Editing an antibody Fv against a Burkholderia pseudomallei fimbrial protein

The target is a fimbrial protein from Burkholderia pseudomallei, or possibly one domain of it. The modelled site spans strands, loops and a little helix, mixing proline and aliphatic side chains with polar and charged ones. All effects on binding described here, like the structures behind them, are computed rather than measured.

Target sequence: GATAFDISVSCDEYAGNVVTSFEHGPTANENGNLDVEDPNDGQSATGVQIQLVNGDVSPIKVGDLSTMKTVPVEASTPTPIPFFARYYATGKSGAGKVRTHVTFVIQML

Starting Fv: VH: QVQLQESGPGLVKPSQTLSLTCTVSAYPFTPGYVWNWIRQHPGKGLEWIGYILYGGSTNYNPSLKSRVTISRDTSKNQFSLKLSSVTAADTAVYYCARESYEEPEESWGQGTTLTVSS VL: DIQMTQSPSSLSASVGDRVTITCRASQNILGSVAWYQQKPGKVPKPLIYSASNLYSGVPSRFSGSGSGTDFTLTISSLQPEDVATYFCHQDFTVPYTFGAGTKLELK

Folding the sequences together gives this model.
Amino acid sequence: GATAFDISVSCDEYAGNVVTSFEHGPTANENGNLDVEDPNDGQSATGVQIQLVNGDVSPIKVGDLSTMKTVPVEASTPTPIPFFARYYATGKSGAGKVRTHVTFVIQML
Amino acid sequence: QVQLQESGPGLVKPSQTLSLTCTVSAYPFTPGYVWNWIRQHPGKGLEWIGYILYGGSTNYNPSLKSRVTISRDTSKNQFSLKLSSVTAADTAVYYCARESYEEPEESWGQGTTLTVSS
Amino acid sequence: DIQMTQSPSSLSASVGDRVTITCRASQNILGSVAWYQQKPGKVPKPLIYSASNLYSGVPSRFSGSGSGTDFTLTISSLQPEDVATYFCHQDFTVPYTFGAGTKLELK
Repeated sequence: GATAFDISVSCDEYAGNVVTSFEHGPTANENGNLDVEDPNDGQSATGVQIQLVNGDVSPIKVGDLSTMKTVPVEASTPTPIPFFARYYATGKSGAGKVRTHVTFVIQML
Repeated sequence: QVQLQESGPGLVKPSQTLSLTCTVSAYPFTPGYVWNWIRQHPGKGLEWIGYILYGGSTNYNPSLKSRVTISRDTSKNQFSLKLSSVTAADTAVYYCARESYEEPEESWGQGTTLTVSS
Repeated sequence: DIQMTQSPSSLSASVGDRVTITCRASQNILGSVAWYQQKPGKVPKPLIYSASNLYSGVPSRFSGSGSGTDFTLTISSLQPEDVATYFCHQDFTVPYTFGAGTKLELK
């Protein structure tokens, strides 16, 4: 299944649209997904990647800003920006621990 | 599924203020959505009028900003449009619409025709 | 303000034809494009959100593509019920804007 999470944005005087960008880093792969860390430690899941998904369920390609959703924010008000993380099968999956990471940046538009 | 329904007078005289209400049913008026007014002139296509967010913040089309007010009444699950000093150029079908960035859904009302005529 | 230039303004096509409608934004709007279908006398119906994602209940013959400034709506095999005017729309930044529409007719 998918796991929900939010990135909450609070801007002092800006009111308008923002966009979240997930940066292409060491866990990002060519499918636009995130790899499981430490794949050869004997404890980590195999045959899966982590796909990020916007709140409206449109898929995210990590590093591709065009797949990100713009969200209107109000000044001095926290705005939670919803996302999902879900498993993406790449073959025969093996049970194990799933850990990954990604850096994000919030841009005012 | 959420449903939106516009209501208003149908006919307004020049220089008067148009007042329209969008009633939201099946779901409460909640955060995570953009609540829009849009109009469609005969033969001119669609024009975005403005939106209101759950917290009350608004944004308006600059072409209409001096004449438009969008407001909400969360206890009645309604949001409203007032357009002052109307002329024949304001004759259009007026729609309310909800955009979502939390669900893959967008809902429009059925539209209400406003005619500005003396 | 972001201008959404839609092309063509009208076209005629036969049942079974592949139909392509384009929309060009006056600046980069990422993937913040929606497409709407409006049949005569009816309210606009959302077809596609975020450039390429179909809403539930939209036939699979509809597809969207593009990012940045150039966007395309495609009907892979035109059906009689697809006679309508089609609009693109950006919600990247205010004021939100629509294309002028493309009127699609049967030959």

HC and LC denote the binder's heavy and light chains, and numbering runs sequentially along each chain. In the starting model, HC V34, L53 and Y101 gather around target P72, HC S57 hydrogen-bonds to target E74, and HC E102 rests against target P82. LC L30 meets target L65, while the backbones of LC D91 and F92 hydrogen-bond to target N17. This design begins as the running best.

LC V94Q, in CDR-L3, scores below the running best. The valine has no consistent contact with the target, and the glutamine variant cannot be placed with confidence, so the contacts do not explain the drop.

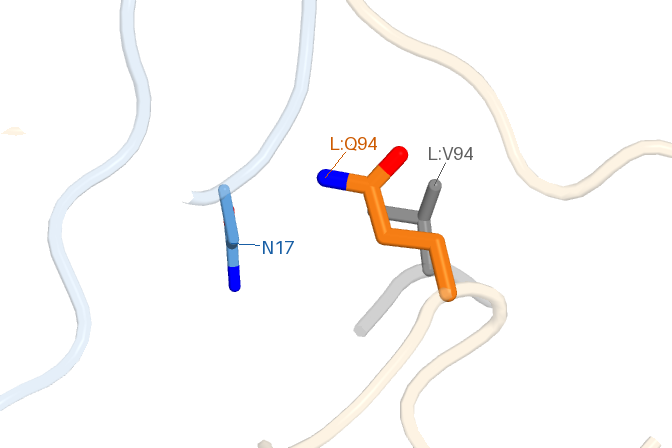
LC V94Q overlaid on the earlier pose near target N17, with the old side chain gray, the new one orange and the target blue. Each close-up shows one of several predicted models, with close polar atoms joined by dashes; the text goes by what most predictions agree on, which may be fewer bonds.

With LC F92P, also in CDR-L3, predicted affinity falls. The phenylalanine lies against target T70 and L109 while its backbone bonds to target N17. The variant has no reliable pose, but proline plausibly lacks the reach to replace that packing.

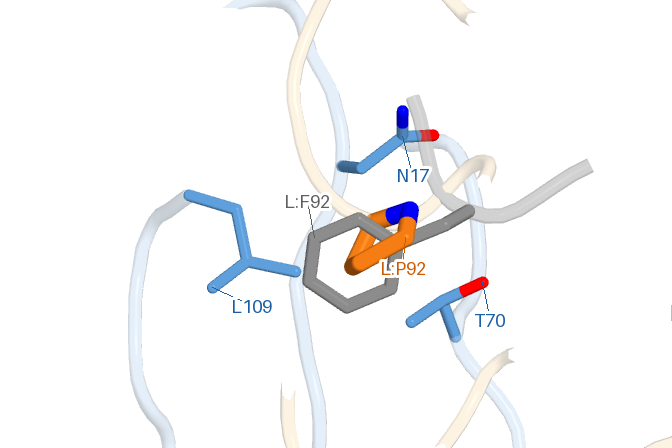
LC F92P with target N17, T70 and L109.

HC Y101N, in CDR-H3, is predicted to be damaging. The tyrosine covers target V71 and P72, a nonpolar patch that may suit a polar amide poorly. This remains an inference, because the variant's placement is uncertain.

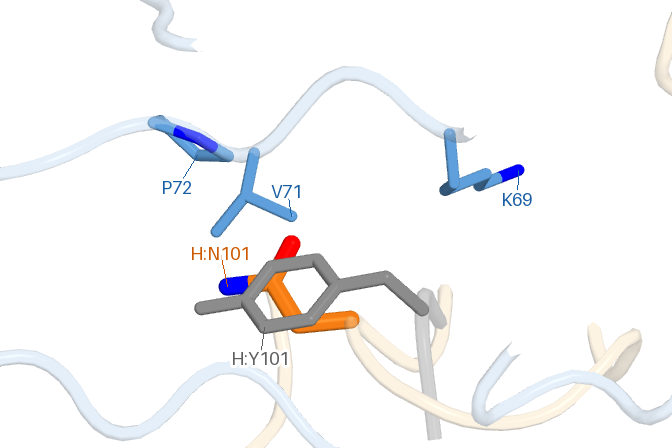
HC Y101N overlaid on the earlier pose, with target K69, V71 and P72.

HC Y101I puts isoleucine at the same position, and predicted affinity decreases. No dependable pose emerges. Hydrophobicity alone is apparently not enough to replace the tyrosine's fit on target V71 and P72.

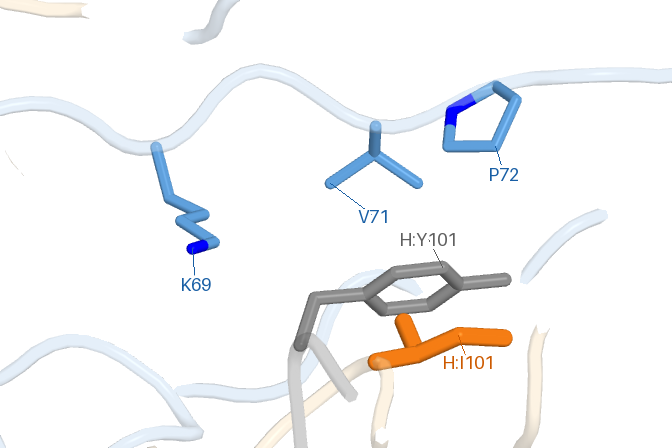
HC Y101I superimposed on the earlier pose, with target K69, V71 and P72.

The modelled interaction gets weaker with LC F92D. Aspartate puts a short, charged group where the ring meets target T70 and L109. Lost nonpolar packing could account for both this result and the proline one, although neither complex is modelled confidently.

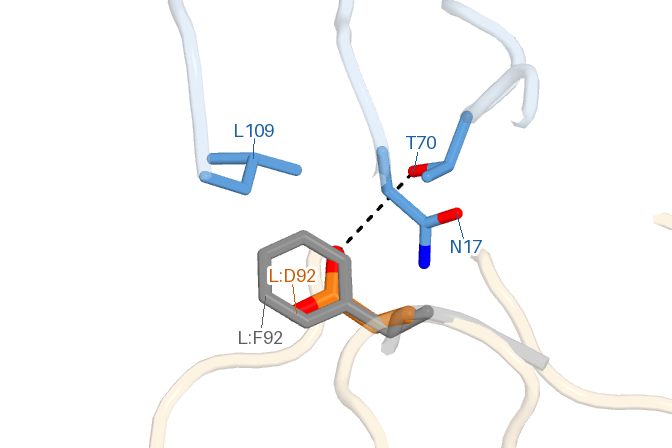
LC F92D beside target N17, T70 and L109.

LC S50Q, in CDR-L2, scores below the running best. The serine only grazes target D56 and K69. A longer side chain may be hard to accommodate there, but the variant gives no trustworthy geometry to confirm it.

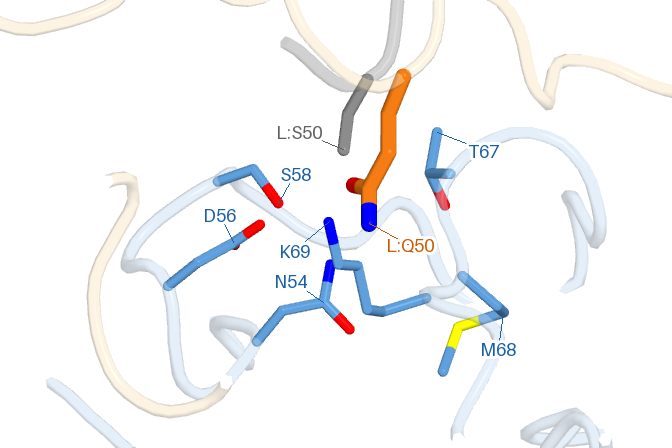
LC S50Q overlaid on the earlier pose, with target residues including D56 and K69.

Predicted affinity falls with HC L53Y, in CDR-H2. The leucine fits against target P72 and E74, and a bulkier tyrosine might crowd them, though its position is unresolved. The starting design remains the running best.

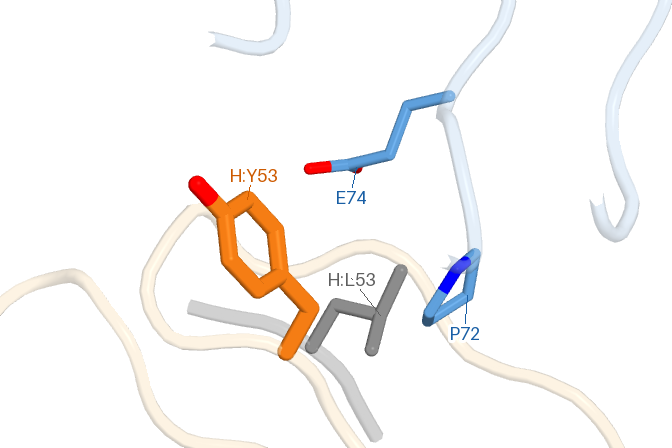
HC L53Y superimposed on the earlier pose, with target P72 and E74.

LC D91I, in CDR-L3, is predicted to be tolerated, scoring about level with the running best. Both residues hydrogen-bond to target N17 and T70 through the backbone, which probably explains why such different side chains fare alike. The edit is not carried forward.

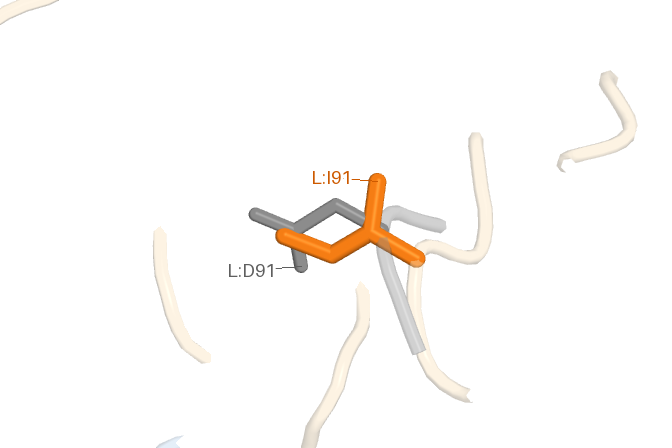
LC D91I, with no target residue near enough to draw.

With HC E103H, in CDR-H3, predicted affinity rises, and the variant becomes the running best. The glutamate brushes target G55 and D56, whereas the histidine brushes only G55. No new contact accounts for the gain, but removing a negative charge near target D56 may relieve repulsion.

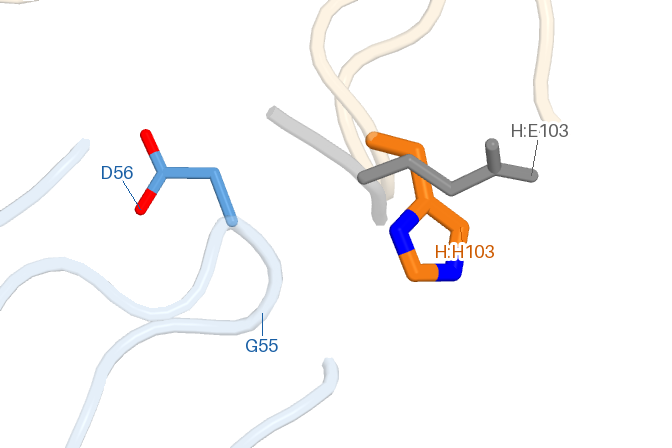
HC E103H near target G55 and D56.

The neighbouring edit HC E102W is predicted to be advantageous and is kept. In the running best, the glutamate touches target P82 and shares a backbone-to-backbone hydrogen bond with target D56. Tryptophan gives up that bond but spreads across target P80, I81 and P82, and the HC Y54 backbone gains a hydrogen bond to target E74. The broad indole likely suits this nonpolar strand better than a carboxylate does.

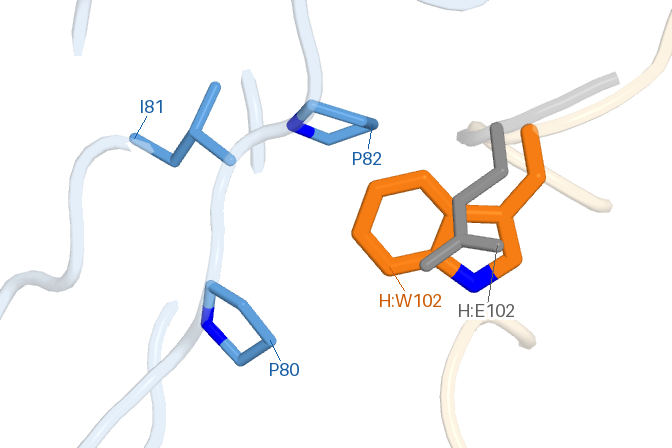
HC E102W with target P80, I81 and P82.

The modelled interaction gets stronger with HC Y51W, in CDR-H2, and this edit joins the running best. The tyrosine rests on target P72 alone. Tryptophan keeps that contact and extends to target A15 and G16, small residues that probably let a large, flat ring approach closely.

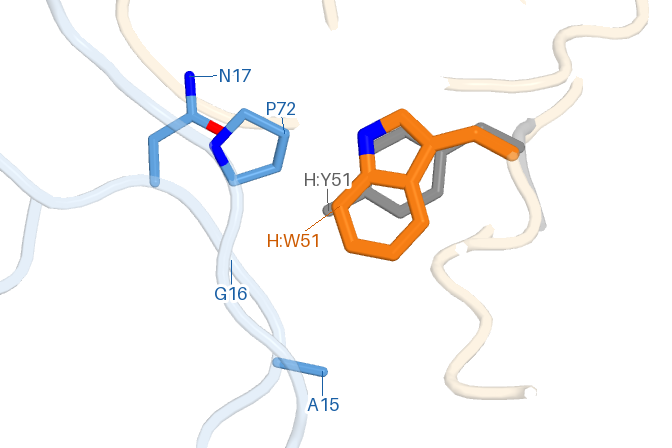
HC Y51W with target A15, G16, N17 and P72.

HC Y33I in CDR-H1 and LC N53D in CDR-L2 come together, and predicted affinity increases, so both are carried forward. Neither residue at HC position 33 has a persistent target contact. At LC position 53, a glancing contact with target K69 becomes a salt bridge, although the aspartate also sits near the like charge of target D56. Elsewhere, HC P104 gains packing against target D56, and the LC D91 backbone loses its bond to target T70. The salt bridge is a plausible contributor, but the effects of the two edits cannot be separated.

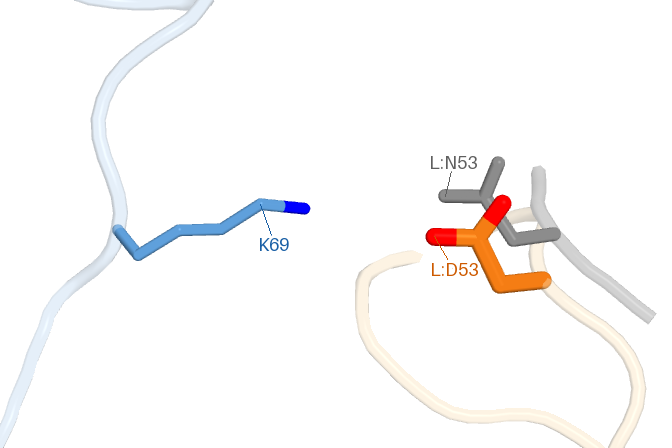
LC N53D beside target K69.

LC Y96L, in CDR-L3, scores below the running best and is dropped. The tyrosine both hydrogen-bonds to target N17 and lies against it, while leucine makes no lasting contact. HC W51 also loses its hold on target A15. Leucine is shorter and has no hydroxyl, which likely leaves it unable to engage the asparagine.

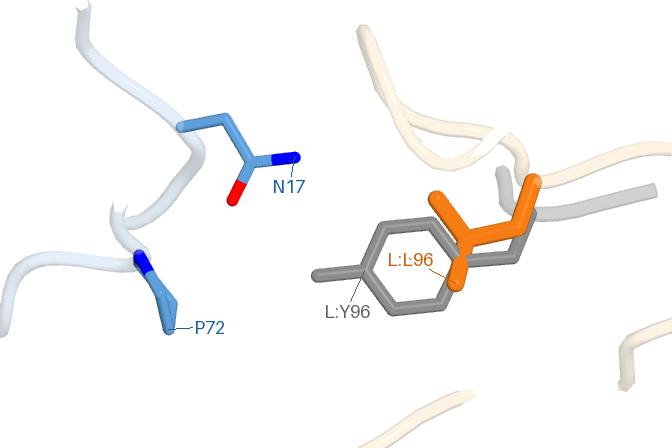
LC Y96L with target N17 and P72.

Predicted affinity is essentially unchanged by HC Y101T, so the tyrosine stays. Threonine keeps the contact with target V71 but not P72. HC W102 picks up target G55 and K69, while HC V34 leaves target P72, HC P104 leaves target D56, and the LC D53 salt bridge to target K69 is lost. These shifts may offset one another. A ring is thus not essential in this design, but asparagine and isoleucine were tried in the starting design, so the three replacements are not directly comparable.

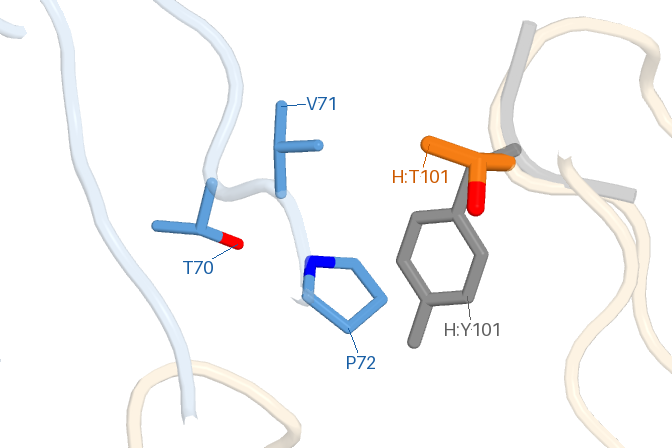
HC Y101T with target T70, V71 and P72.

LC F92P is now applied to the current running best, and predicted affinity falls sharply. Proline retains the backbone bond to target N17 but sits against target T70 instead of L109. LC S32 loses its hydrogen bond to target T70, HC W51 comes off target P72, and HC P104 comes off target D56. New packing of HC Y101 on target T70 and HC W102 on target G55 evidently does not compensate. Losing the phenyl ring, perhaps along with a stiffer loop, seems to disturb the fit of both chains. The edit is dropped.

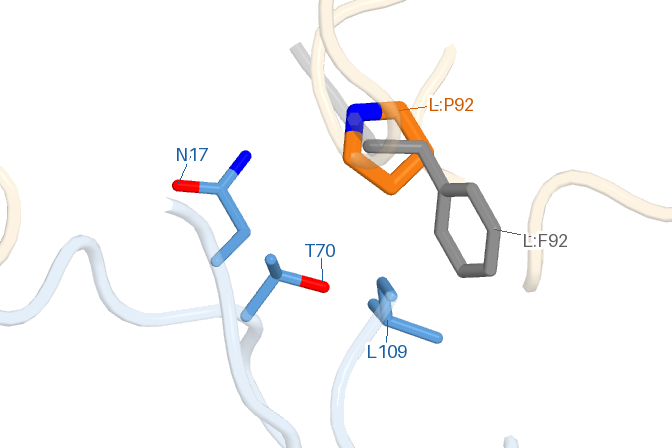
LC F92P alongside target N17, T70 and L109.

HC P31F and HC V34S, paired in CDR-H1, score about the same as the running best, and neither is kept. Phenylalanine preserves the proline's contact with target P80 and adds T79, while serine gives up the valine's packing on target P72. A gain may be cancelling a loss, but neither edit is tested alone.

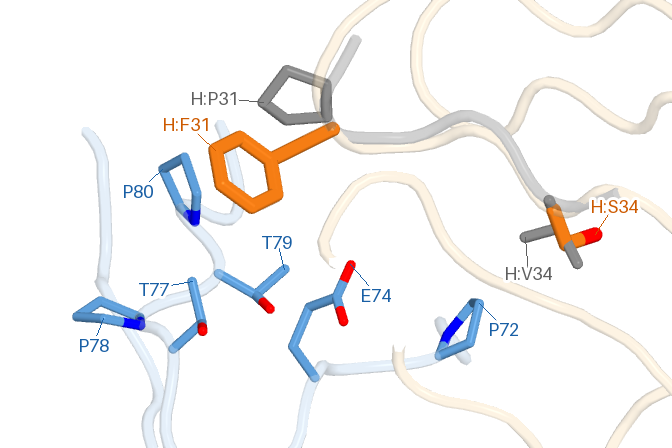
HC P31F and HC V34S with target residues including P72, T79 and P80.

The best design overall carries HC Y33I, Y51W, E102W and E103H, plus LC N53D. It scores far above the start, and its interface is predicted with confidence.

Final Fv: VH: QVQLQESGPGLVKPSQTLSLTCTVSAYPFTPGIVWNWIRQHPGKGLEWIGWILYGGSTNYNPSLKSRVTISRDTSKNQFSLKLSSVTAADTAVYYCARESYWHPEESWGQGTTLTVSS VL: DIQMTQSPSSLSASVGDRVTITCRASQNILGSVAWYQQKPGKVPKPLIYSASDLYSGVPSRFSGSGSGTDFTLTISSLQPEDVATYFCHQDFTVPYTFGAGTKLELK

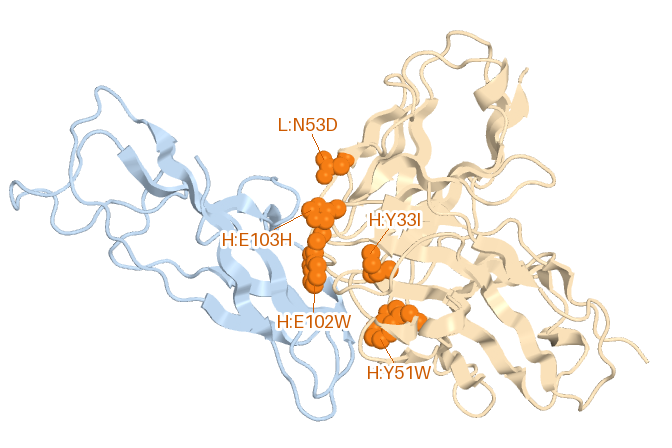
The final complex, with the target pale blue, the binder pale orange and side chains that differ from the start as orange spheres.

The predictions favor a binder that covers this target's prolines with well-fitted nonpolar side chains. Tryptophan at HC 51 spans target A15, G16 and P72, and tryptophan at HC 102 lies on target I81 and P82. HC V34, L53 and Y101 complete the packing around target P72, while HC S57 and the nearby backbone hydrogen-bond to target E74. On the light chain, they favor phenylalanine at LC 92 against target L109 and tyrosine at LC 96 against target N17. LC 91 works through its backbone and accepts aspartate or isoleucine.

For charge, the models prefer histidine to glutamate at HC 103, near target G55 and D56. Aspartate at LC 53 pairs with target K69, though its support comes only from a double edit. The substitutions to avoid, by prediction, are proline or aspartate at LC 92, leucine at LC 96, glutamine at LC 50 or 94, and tyrosine at HC 53. At HC 101, asparagine and isoleucine are disfavored in the starting design, while threonine is tolerated in the final one.